# An antibody Fv against a bacterial DUF427 domain-containing protein

A loop aspartate stood out in the binding site on this bacterial DUF427 domain-containing protein, where the starting antibody met it with a salt bridge, hydrogen bonds and side-chain packing. All structures and binding effects here were a computer model's estimates, presumably sensible but never measured.

Target sequence: MTAPGHPHAIHIEPNPNRVRVMFNGTVIADTRRALVLREGPLPPAQYIPREDVAMAFLRPTTHSTHCPFKGDASYFTVSVDGRTAENAVWTYQAPLLAVADIKDYVAFYPEKMDAIEELPPSA

Starting Fv: VH: QVELVQSGAEVKKPGESLKISCKGSGYSKYRLVLGWVRQAPGKGLEWMGIISIRRGMKRYSPSFQGQVTISADKSISTAYLQWSSLKASDTAMYYCARLVFLIEGGYFDYWGQGTLVTVSS VL: DIALTQPASVSGSPGQSITISCTGTSSEVGEDFLVSWYQQHPGKAPKLMIYENSERASGVSNRFSGSKSGNTASLTISGLQAEDEADYYCSSYDVSRERAVFGGGTKLTVL

The predicted pose of the binder on its target:
């Protein structure tokens, strides 16, 4: 079996921890159901179901990127009380089967948020 | 560990319908993608298609598109392969196998025991 | 799509080494595909032997080794034993097209 972090590995697993996303004094996502995507040696990405995201703060944009093994990502800009983070959130609406489990989840760029916290499940 | 258990052998006549199953156990339900592979008597392995059990997303080999239906029931971790009207040429061993993805490819790490389907008048 | 070509048969004597080739032929792909190898004894399901061109699956003897150079992958079996007599298939999965392919299979006879 291919281990997480292997140069060629793709691995999705549930995150047992609570994940919170903060922007401009507001919790814009708070979930106990995040999925962690690991792509070879890359840092893991936290994928959050939209039910646990304050989607009203997210505005879709026309920006798009392509990954040969995930498909086409579309993007949102975050806006809270006049402060914005442009194209700070991505999602795969029609992912390839290699990452089918993240379909319609959203992920945040850590550097464009005030914080992305992982808290113990009891918190 | 991971096990894929397939339904038993079938003897059918042309024109009859059939649904065979592959139940997985001992695995994480995330990234459970099962492939169906056909092997006609005395012949090689032919990939038929794949399905994500959790999300129901599927792909068919061009050779089998429209010939069979692949489906899944995630509540019991089971994939299905189904014919609406069997032909004698459908006589084969049918395997399910778990597909493990890599960035540049994939491979089938666990295989079911096979389901022999015999279609004859 | 990629097509994989294998010799129909190979043979060797107990204790010898043999190599089974698997050549990718396609107008649309280069030499970057990854190959896996499967052993199938008569009446049995295939068993994964090698993945990622050269990685041995869990529990597979180190007598089995894989390599790939350009568009040709090779499975080498050293110290042939009677139980190695089986059919061997190479395979590749194209992630972007979401399609798998198997080679035609190679029958290994141990004489």
């Amino acid at each position: 079996m291919t281990a997480p972090g292997h140069p060629h590995a793709i691995h999705i697993e549930p995150n047992p921890n609570r994940v919170r996303v903060m922007f401009n004094g507001t919790v814009i996502a708070d979930t106990r159901r995040a999925l962690v995507l690991r792509e070879g040696p890359l840092p893991p990405a936290q994928y959050i179901p939209r039910e646990d995201v304050a989607m009203a703060f997210l505005r879709p944009t026309t920006h798009s990127t392509h990954c040969p093994f995930k498909g086409d990502a579309s993007y949102f800009t975050v806006s809270v009380d006049g402060r914005t983070a442009e194209n700070a959130v991505w999602t795969y609406q029609a992912p390839l089967l290699a990452v089918a489990d993240i379909k319609d989840y959203v992920a945040f760029y850590p550097e464009k948020m005030d914080a992305i916290e992982e808290l113990p499940p009891s918190a | 560990q991971v096990e894929l258990v397939q339904s038993g052998a079938e003897v059918k006549k042309p024109g009859e319908s059939l649904k065979i199953s592959c139940k997985g156990s001992g695995y994480s339900k995330y990234r459970l993608v099962l492939g169906w592979v056909r092997q006609a008597p005395g012949k090689g392995l032919e990939w038929m298609g794949i399905i994500s059990i959790r999300r129901g997303m599927k792909r068919y080999s061009p050779s089998f598109q429209g010939q069979v239906t692949i489906s899944a029931d995630k509540s019991i971790s089971t994939a299905y392969l189904q014919w609406s009207s069997l032909k004698a040429s459908d006589t084969a061993m049918y395997y399910c196998a778990r597909l493990v993805f890599l960035i540049e490819g994939g491979y089938f790490d666990y295989w079911g025991q096979g389901t022999l389907v015999t279609v004859s008048s | 799509d990629i097509a994989l070509t294998q010799p129909a048969s190979v043979s060797g004597s107990p204790g010898q080494s043999i190599t089974i080739s698997c050549t990718g032929t396609s107008s649309e792909v280069g030499e970057d595909f990854l190959v896996s190898w499967y052993q199938q004894h008569p009446g049995k399901a295939p068993k994964l032997m090698i993945y990622e061109n050269s990685e041995r699956a869990s529990g597979v003897s180190n007598r089995f080794s894989g390599s790939k150079s350009g568009n040709t992958a090779s499975l080498t079996i050293s110290g042939l034993q009677a139980e190695d007599e089986a059919d061997y298939y190479c395979s590749s999965y194209d992630v972007s097209r979401e399609r798998a392919v198997f080679g035609g299979g190679t029958k290994l006879t141990v004489l």

Numbering runs sequentially along each chain. HC and LC mark the antibody's heavy and light chains, and unmarked residues, such as that aspartate, D101, are the target's. Each design was built on the best one so far, the baseline.

## Around D101 and L97

Design 1 changed R to Q at HC position 31. The arginine had rested on I12 and hydrogen-bonded to the I10 backbone, while its own backbone bonded to D101. With this edit, the target was predicted to find the Fv a tighter partner, and it became the baseline. Glutamine kept those contacts and added packing on H11 and bonds to the I12 and A98 backbones. Its compact, neutral amide, both donor and acceptor, probably suited the strand's exposed backbone.

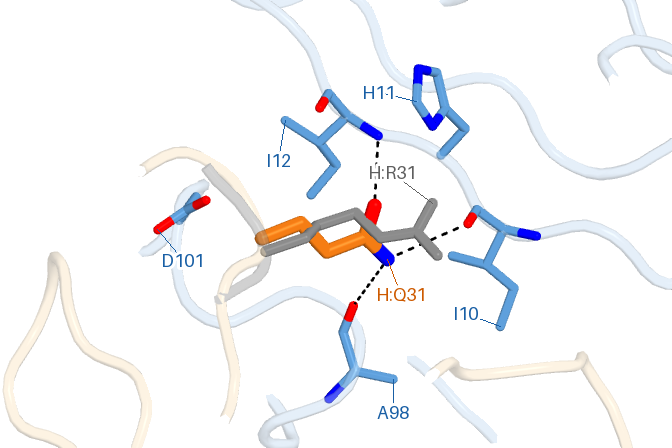
R to Q at HC position 31 beside I10, H11, I12 and D101, with the old side chain gray, the new one orange and target residues blue. Each close-up shows one of several predicted models, with close polar atoms joined by dashes; only those that persist from model to model count as bonds in the text.

Design 2 changed R to I at HC position 55, where arginine had lain against A100, D101 and K103 and bonded to the D101 and K103 backbones. The modelled interaction gained strength over the baseline, and the edit was kept. Isoleucine touched only A100 and D101, and HC R54 lost its packing on D101. Removing a flexible positive charge beside K103 may have outweighed the lost bonds.

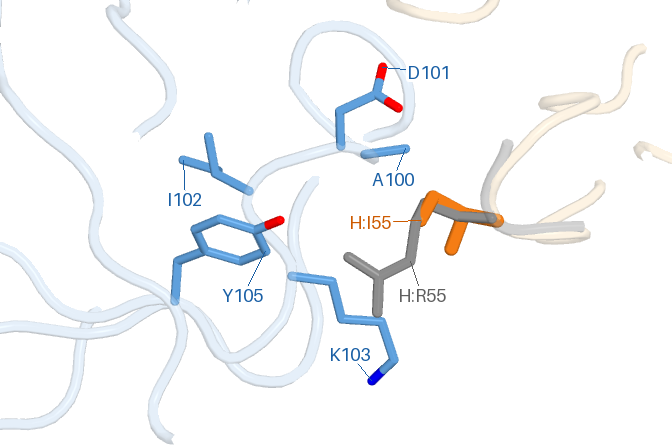
R to I at HC position 55, with A100, D101 and K103.

Design 3 changed V to F at LC position 29, which had no lasting contact with the target. The prediction was neutral for binding, and the baseline stood. Phenylalanine found no partner either, presumably lying too far away.

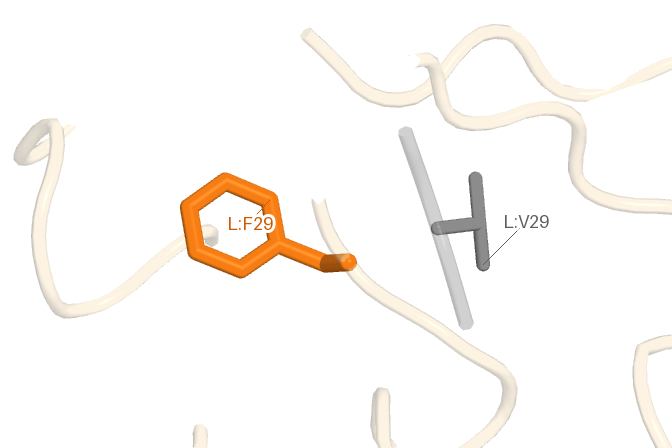
V to F at LC position 29, with the old binder overlaid on the new pose.

Design 4 changed M to R at HC position 57, where methionine had leaned on P95 and A100. Expected binding was on par with the baseline's, so methionine stayed. Arginine lay along P95, L96 and L97, its aliphatic stem apparently trading one nonpolar surface for another.

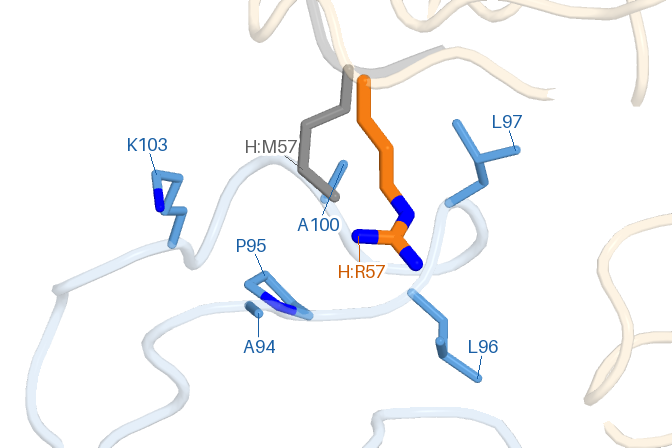
M to R at HC position 57, with P95, L96, L97 and A100.

Design 5 changed V to Y at HC position 33, where valine had only grazed L97. Binding appeared diminished in the model, and the edit was dropped. Tyrosine packed against L97 and bonded to D101, and HC M57 and HC E104 gained contacts. However, HC Q31 lost its I10 bond and its packing on H11 and I12, suggesting that the ring pushed a more valuable neighbour out of place.

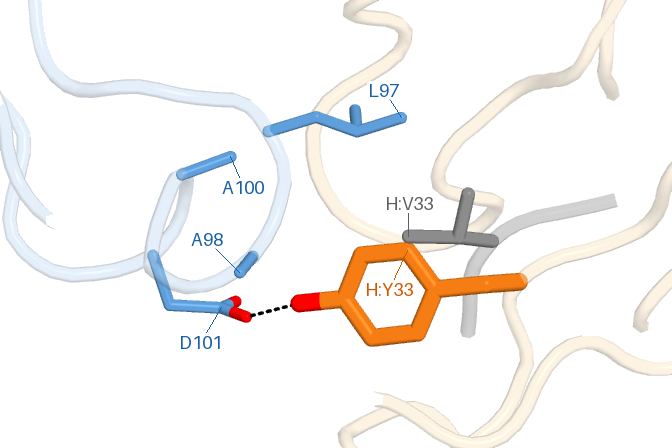
V to Y at HC position 33, with L97, A98 and D101.

## The H8 to P14 stretch and its neighbours

Design 6 combined R to Y at HC position 54, I to L at HC position 103 and E to A at LC position 98. The arginine had formed the D101 salt bridge and bonded to Y105. The isoleucine had paired backbones with H8 and nestled among H8, I10 and F69, while the glutamate had touched L96 and L97 and bonded to the L97 backbone. Predicted binding was far weaker than that of the baseline, which stood. The variant could not be placed reliably, so no contact or single edit could be blamed.

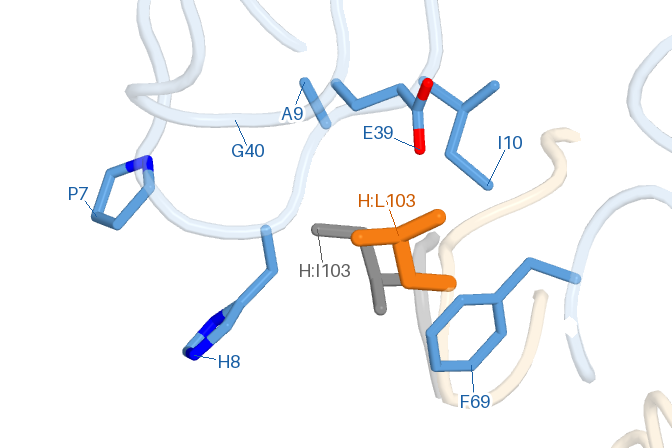
I to L at HC position 103, overlaid on the earlier pose near H8, I10 and F69.

Design 7 combined Q to E at HC position 31, R to Y at HC position 98 and V to F at LC position 95. The glutamine had held the I10–I12 strand, the arginine had brushed M1, and the valine had sat against F69. The target was predicted to find this a far looser partner, and all three edits were dropped. HC E31 touched and bonded to H11 alone, HC Y98 made no stable contact, and LC F95 reached F69 and A98. A carboxylate cannot donate hydrogen bonds to backbone carbonyls, a plausible cause that this design did not isolate.

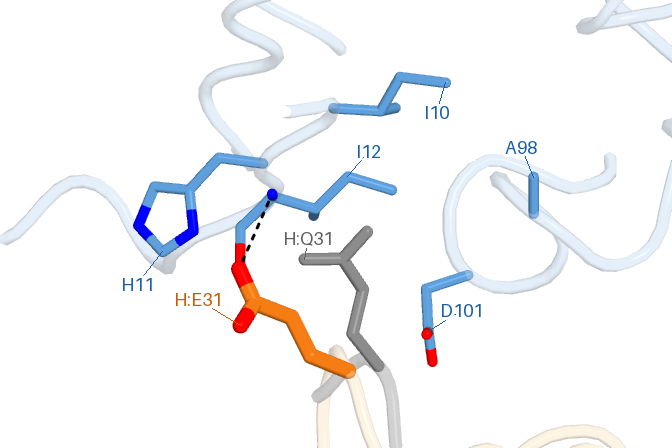
Q to E at HC position 31, with I10, H11 and I12.

Design 8 replaced the same strand-binding glutamine alone, with Q to W at HC position 31. The computed interaction lost much strength against the baseline, so glutamine stayed. Tryptophan merely skimmed I12 and D101, and HC Y30 came off L35. The indole was probably too bulky and could not reproduce the amide's bonds.

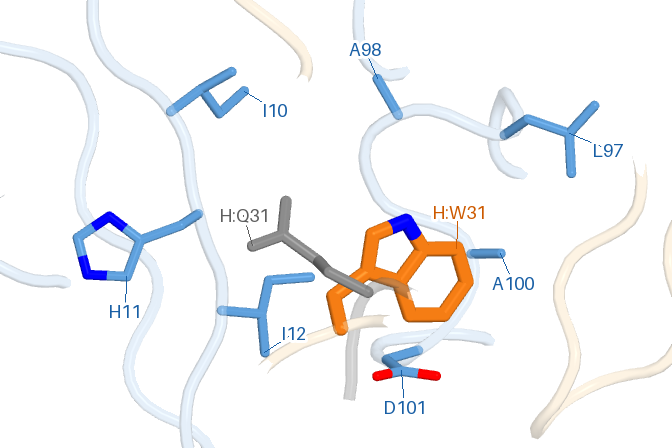
Q to W at HC position 31, with I10, I12 and D101.

Design 9 changed I to Y at HC position 103, which had touched H8, I10 and F69. The edit was predicted to be neutral and was not kept. Tyrosine preserved that packing and the backbone pairing with H8, which may explain why the extra bulk mattered little.

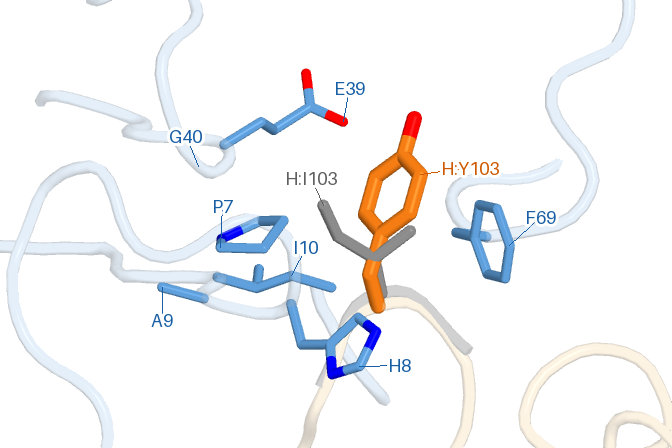
I to Y at HC position 103, with H8, I10 and F69.

Design 10 changed Y to P at HC position 30, where tyrosine had spanned P14, L35 and D101. Binding was expected to be far weaker than the baseline's, and tyrosine stayed. Proline reached only P14. Although HC I103 gained E39, HC Q31 lost its I10 bond and H11 packing, and HC R54 lost its Y105 bond. Proline likely both removed a broad contact surface and distorted the loop.

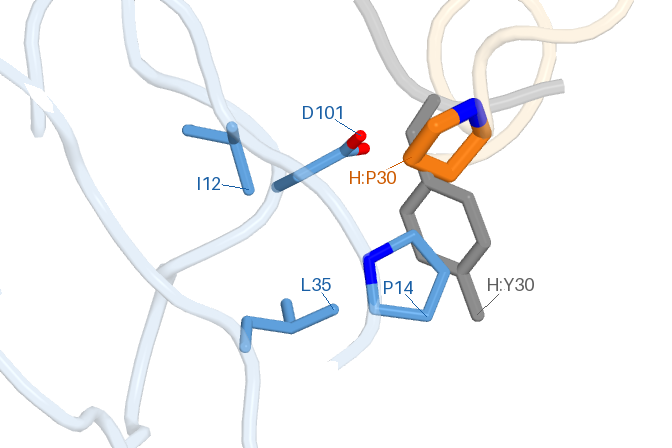
Y to P at HC position 30, with P14, L35 and D101.

## The rim of the interface

Design 11 changed K to E at HC position 29, where lysine had made glancing contact with D101. Modelled binding appeared enhanced, and this became the baseline. Glutamate touched D101 just as lightly, and LC E52 lost a bond to H8, so the contacts did not explain the gain.

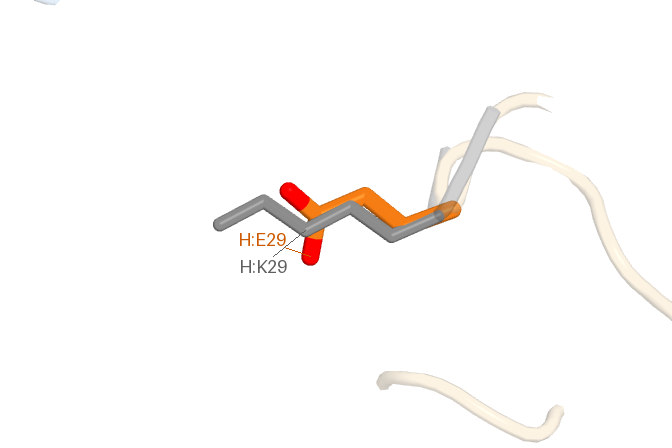
K to E at HC position 29, with no target residue near enough to draw.

Design 12 changed S to F at LC position 96, where serine had brushed P68 and L96. This variant's predicted binding was weaker than the baseline's, and it was set aside. Phenylalanine settled against P68, which left the loss without a clear explanation.

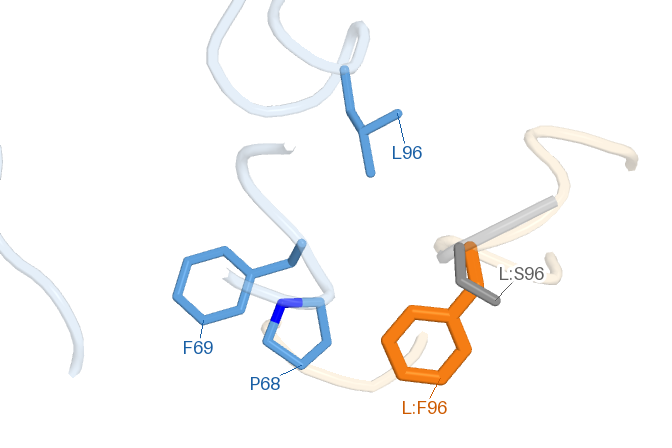
S to F at LC position 96, with P68, F69 and L96.

Design 13 changed Y to H at LC position 51, a framework site just within reach of H6. The target was predicted to find the Fv an unchanged partner, so the baseline stood. Histidine held no lasting contact, while HC E104 gained packing and a bond with H8. The tyrosine had probably contributed little.

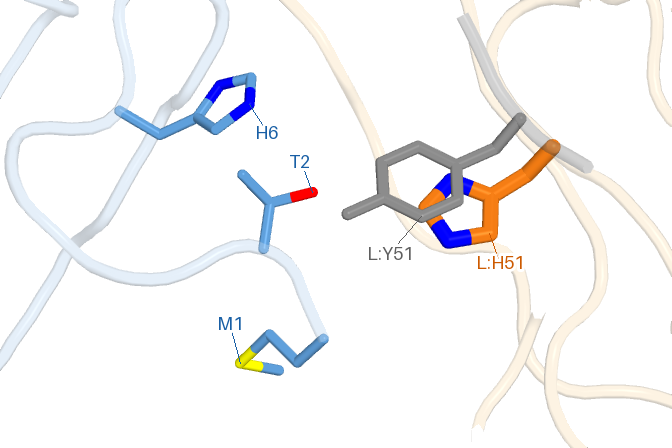
Y to H at LC position 51, with M1, T2 and H6.

## The F69 and L97 loops and the N-terminus

Design 14 combined I to E at HC position 55, M to R at HC position 57 and V to I at LC position 95. The HC pair had covered P95, A100 and D101, and the valine had met F69. The modelled interaction lost a great deal of strength, and the edits were discarded. No trustworthy pose emerged. Since HC R57 alone had been neutral, repulsion between HC E55 and D101 was a reasonable but unproven suspect.

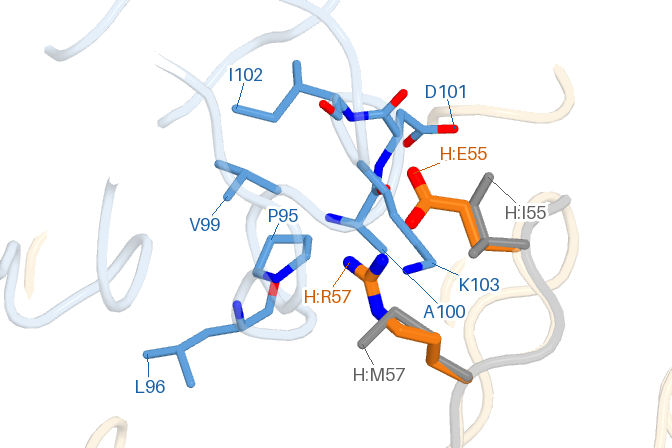
I to E at HC position 55 and M to R at HC position 57, overlaid on the earlier pose near P95, A100 and D101.

Design 15 combined I to V at HC position 53, R to W at HC position 98 and V to N at LC position 95. Only the LC valine had held a steady contact, with F69. The set was a predicted winner for binding and became the baseline. HC V53 stayed clear of the target, HC W98 lay against M1, and LC N95 lightly touched P68, F69 and L96. LC E52 regained its H8 bond, while HC Q31 lost its A98 bond. The indole may have offered M1 a useful nonpolar face, but the credit could not be divided.

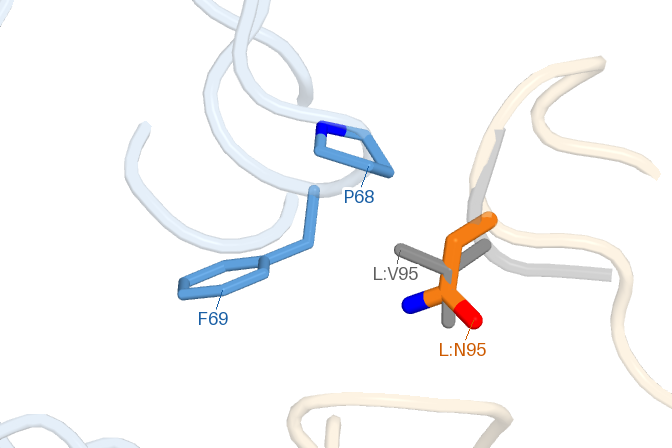
V to N at LC position 95, with P68 and F69.

Design 16 combined Q to R at HC position 31, E to T at LC position 52 and E to N at LC position 98. The old residues had bonded, respectively, to the I10–I12 strand, to H6 and H8, and to the L97 backbone. Expected binding was far weaker than the baseline's, and none of the edits was kept. HC R31 only grazed E13, LC T52 lost the histidines, and LC N98 held L97 but not L96. Losing the strand echoed design 1's preference for glutamine, though the LC edits may also have hurt.

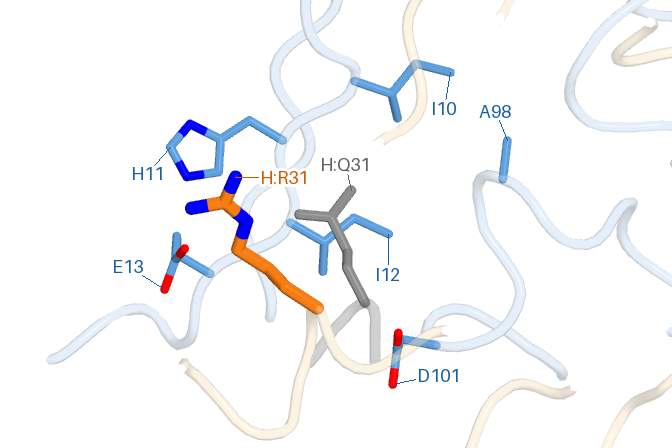
Q to R at HC position 31, with I10, H11, I12 and E13.

Design 17 changed E to M at LC position 98, where glutamate had touched L96 and L97 and bonded to the L97 backbone. Computed binding appeared diminished, and glutamate stayed. Methionine kept the packing and HC M57 gained L97, but the hydrogen bond vanished, suggesting that this spot needed a good acceptor.

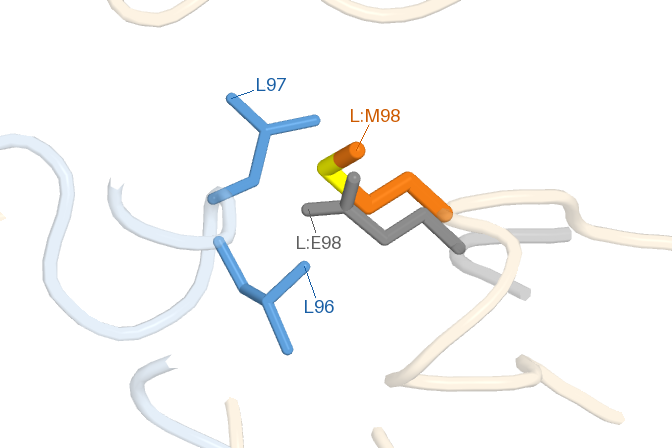
E to M at LC position 98, with L96 and L97.

## The whole interface

Design 15 was the best overall, with a confidently modelled interface and far better predicted binding than the start. Its edits gave it HC E29, HC Q31, HC V53, HC I55, HC W98 and LC N95.

Final Fv: VH: QVELVQSGAEVKKPGESLKISCKGSGYSEYQLVLGWVRQAPGKGLEWMGIISVRIGMKRYSPSFQGQVTISADKSISTAYLQWSSLKASDTAMYYCAWLVFLIEGGYFDYWGQGTLVTVSS VL: DIALTQPASVSGSPGQSITISCTGTSSEVGEDFLVSWYQQHPGKAPKLMIYENSERASGVSNRFSGSKSGNTASLTISGLQAEDEADYYCSSYDNSRERAVFGGGTKLTVL

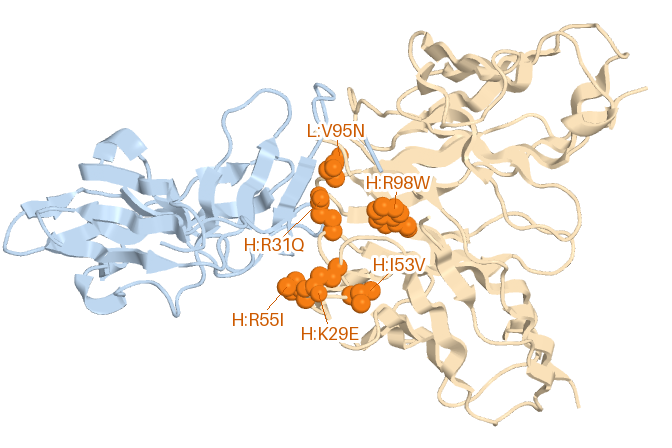
The final complex, with the target pale blue, the binder pale orange and side chains that differ from the start as orange spheres.

The predictions favored side chains that hydrogen-bonded to the target's backbone: a neutral amide at HC 31 for I10 and I12, and an acceptor at LC 98 for L97. They also favored tyrosine's broad ring at HC 30 and a compact hydrophobic residue at HC 55. HC 103 accepted isoleucine or tyrosine with its backbone paired to H8. HC R54 at D101, LC E52 at H6 and H8, and HC W98 at M1 belonged to the best interface but were never tested singly.

The predictions disfavored charge or bulk at HC 31, proline at HC 30, large rings at HC 33 or LC 96, and possibly an acid at HC 55. Added contacts did not pay in the models when they pulled HC Q31 off its strand.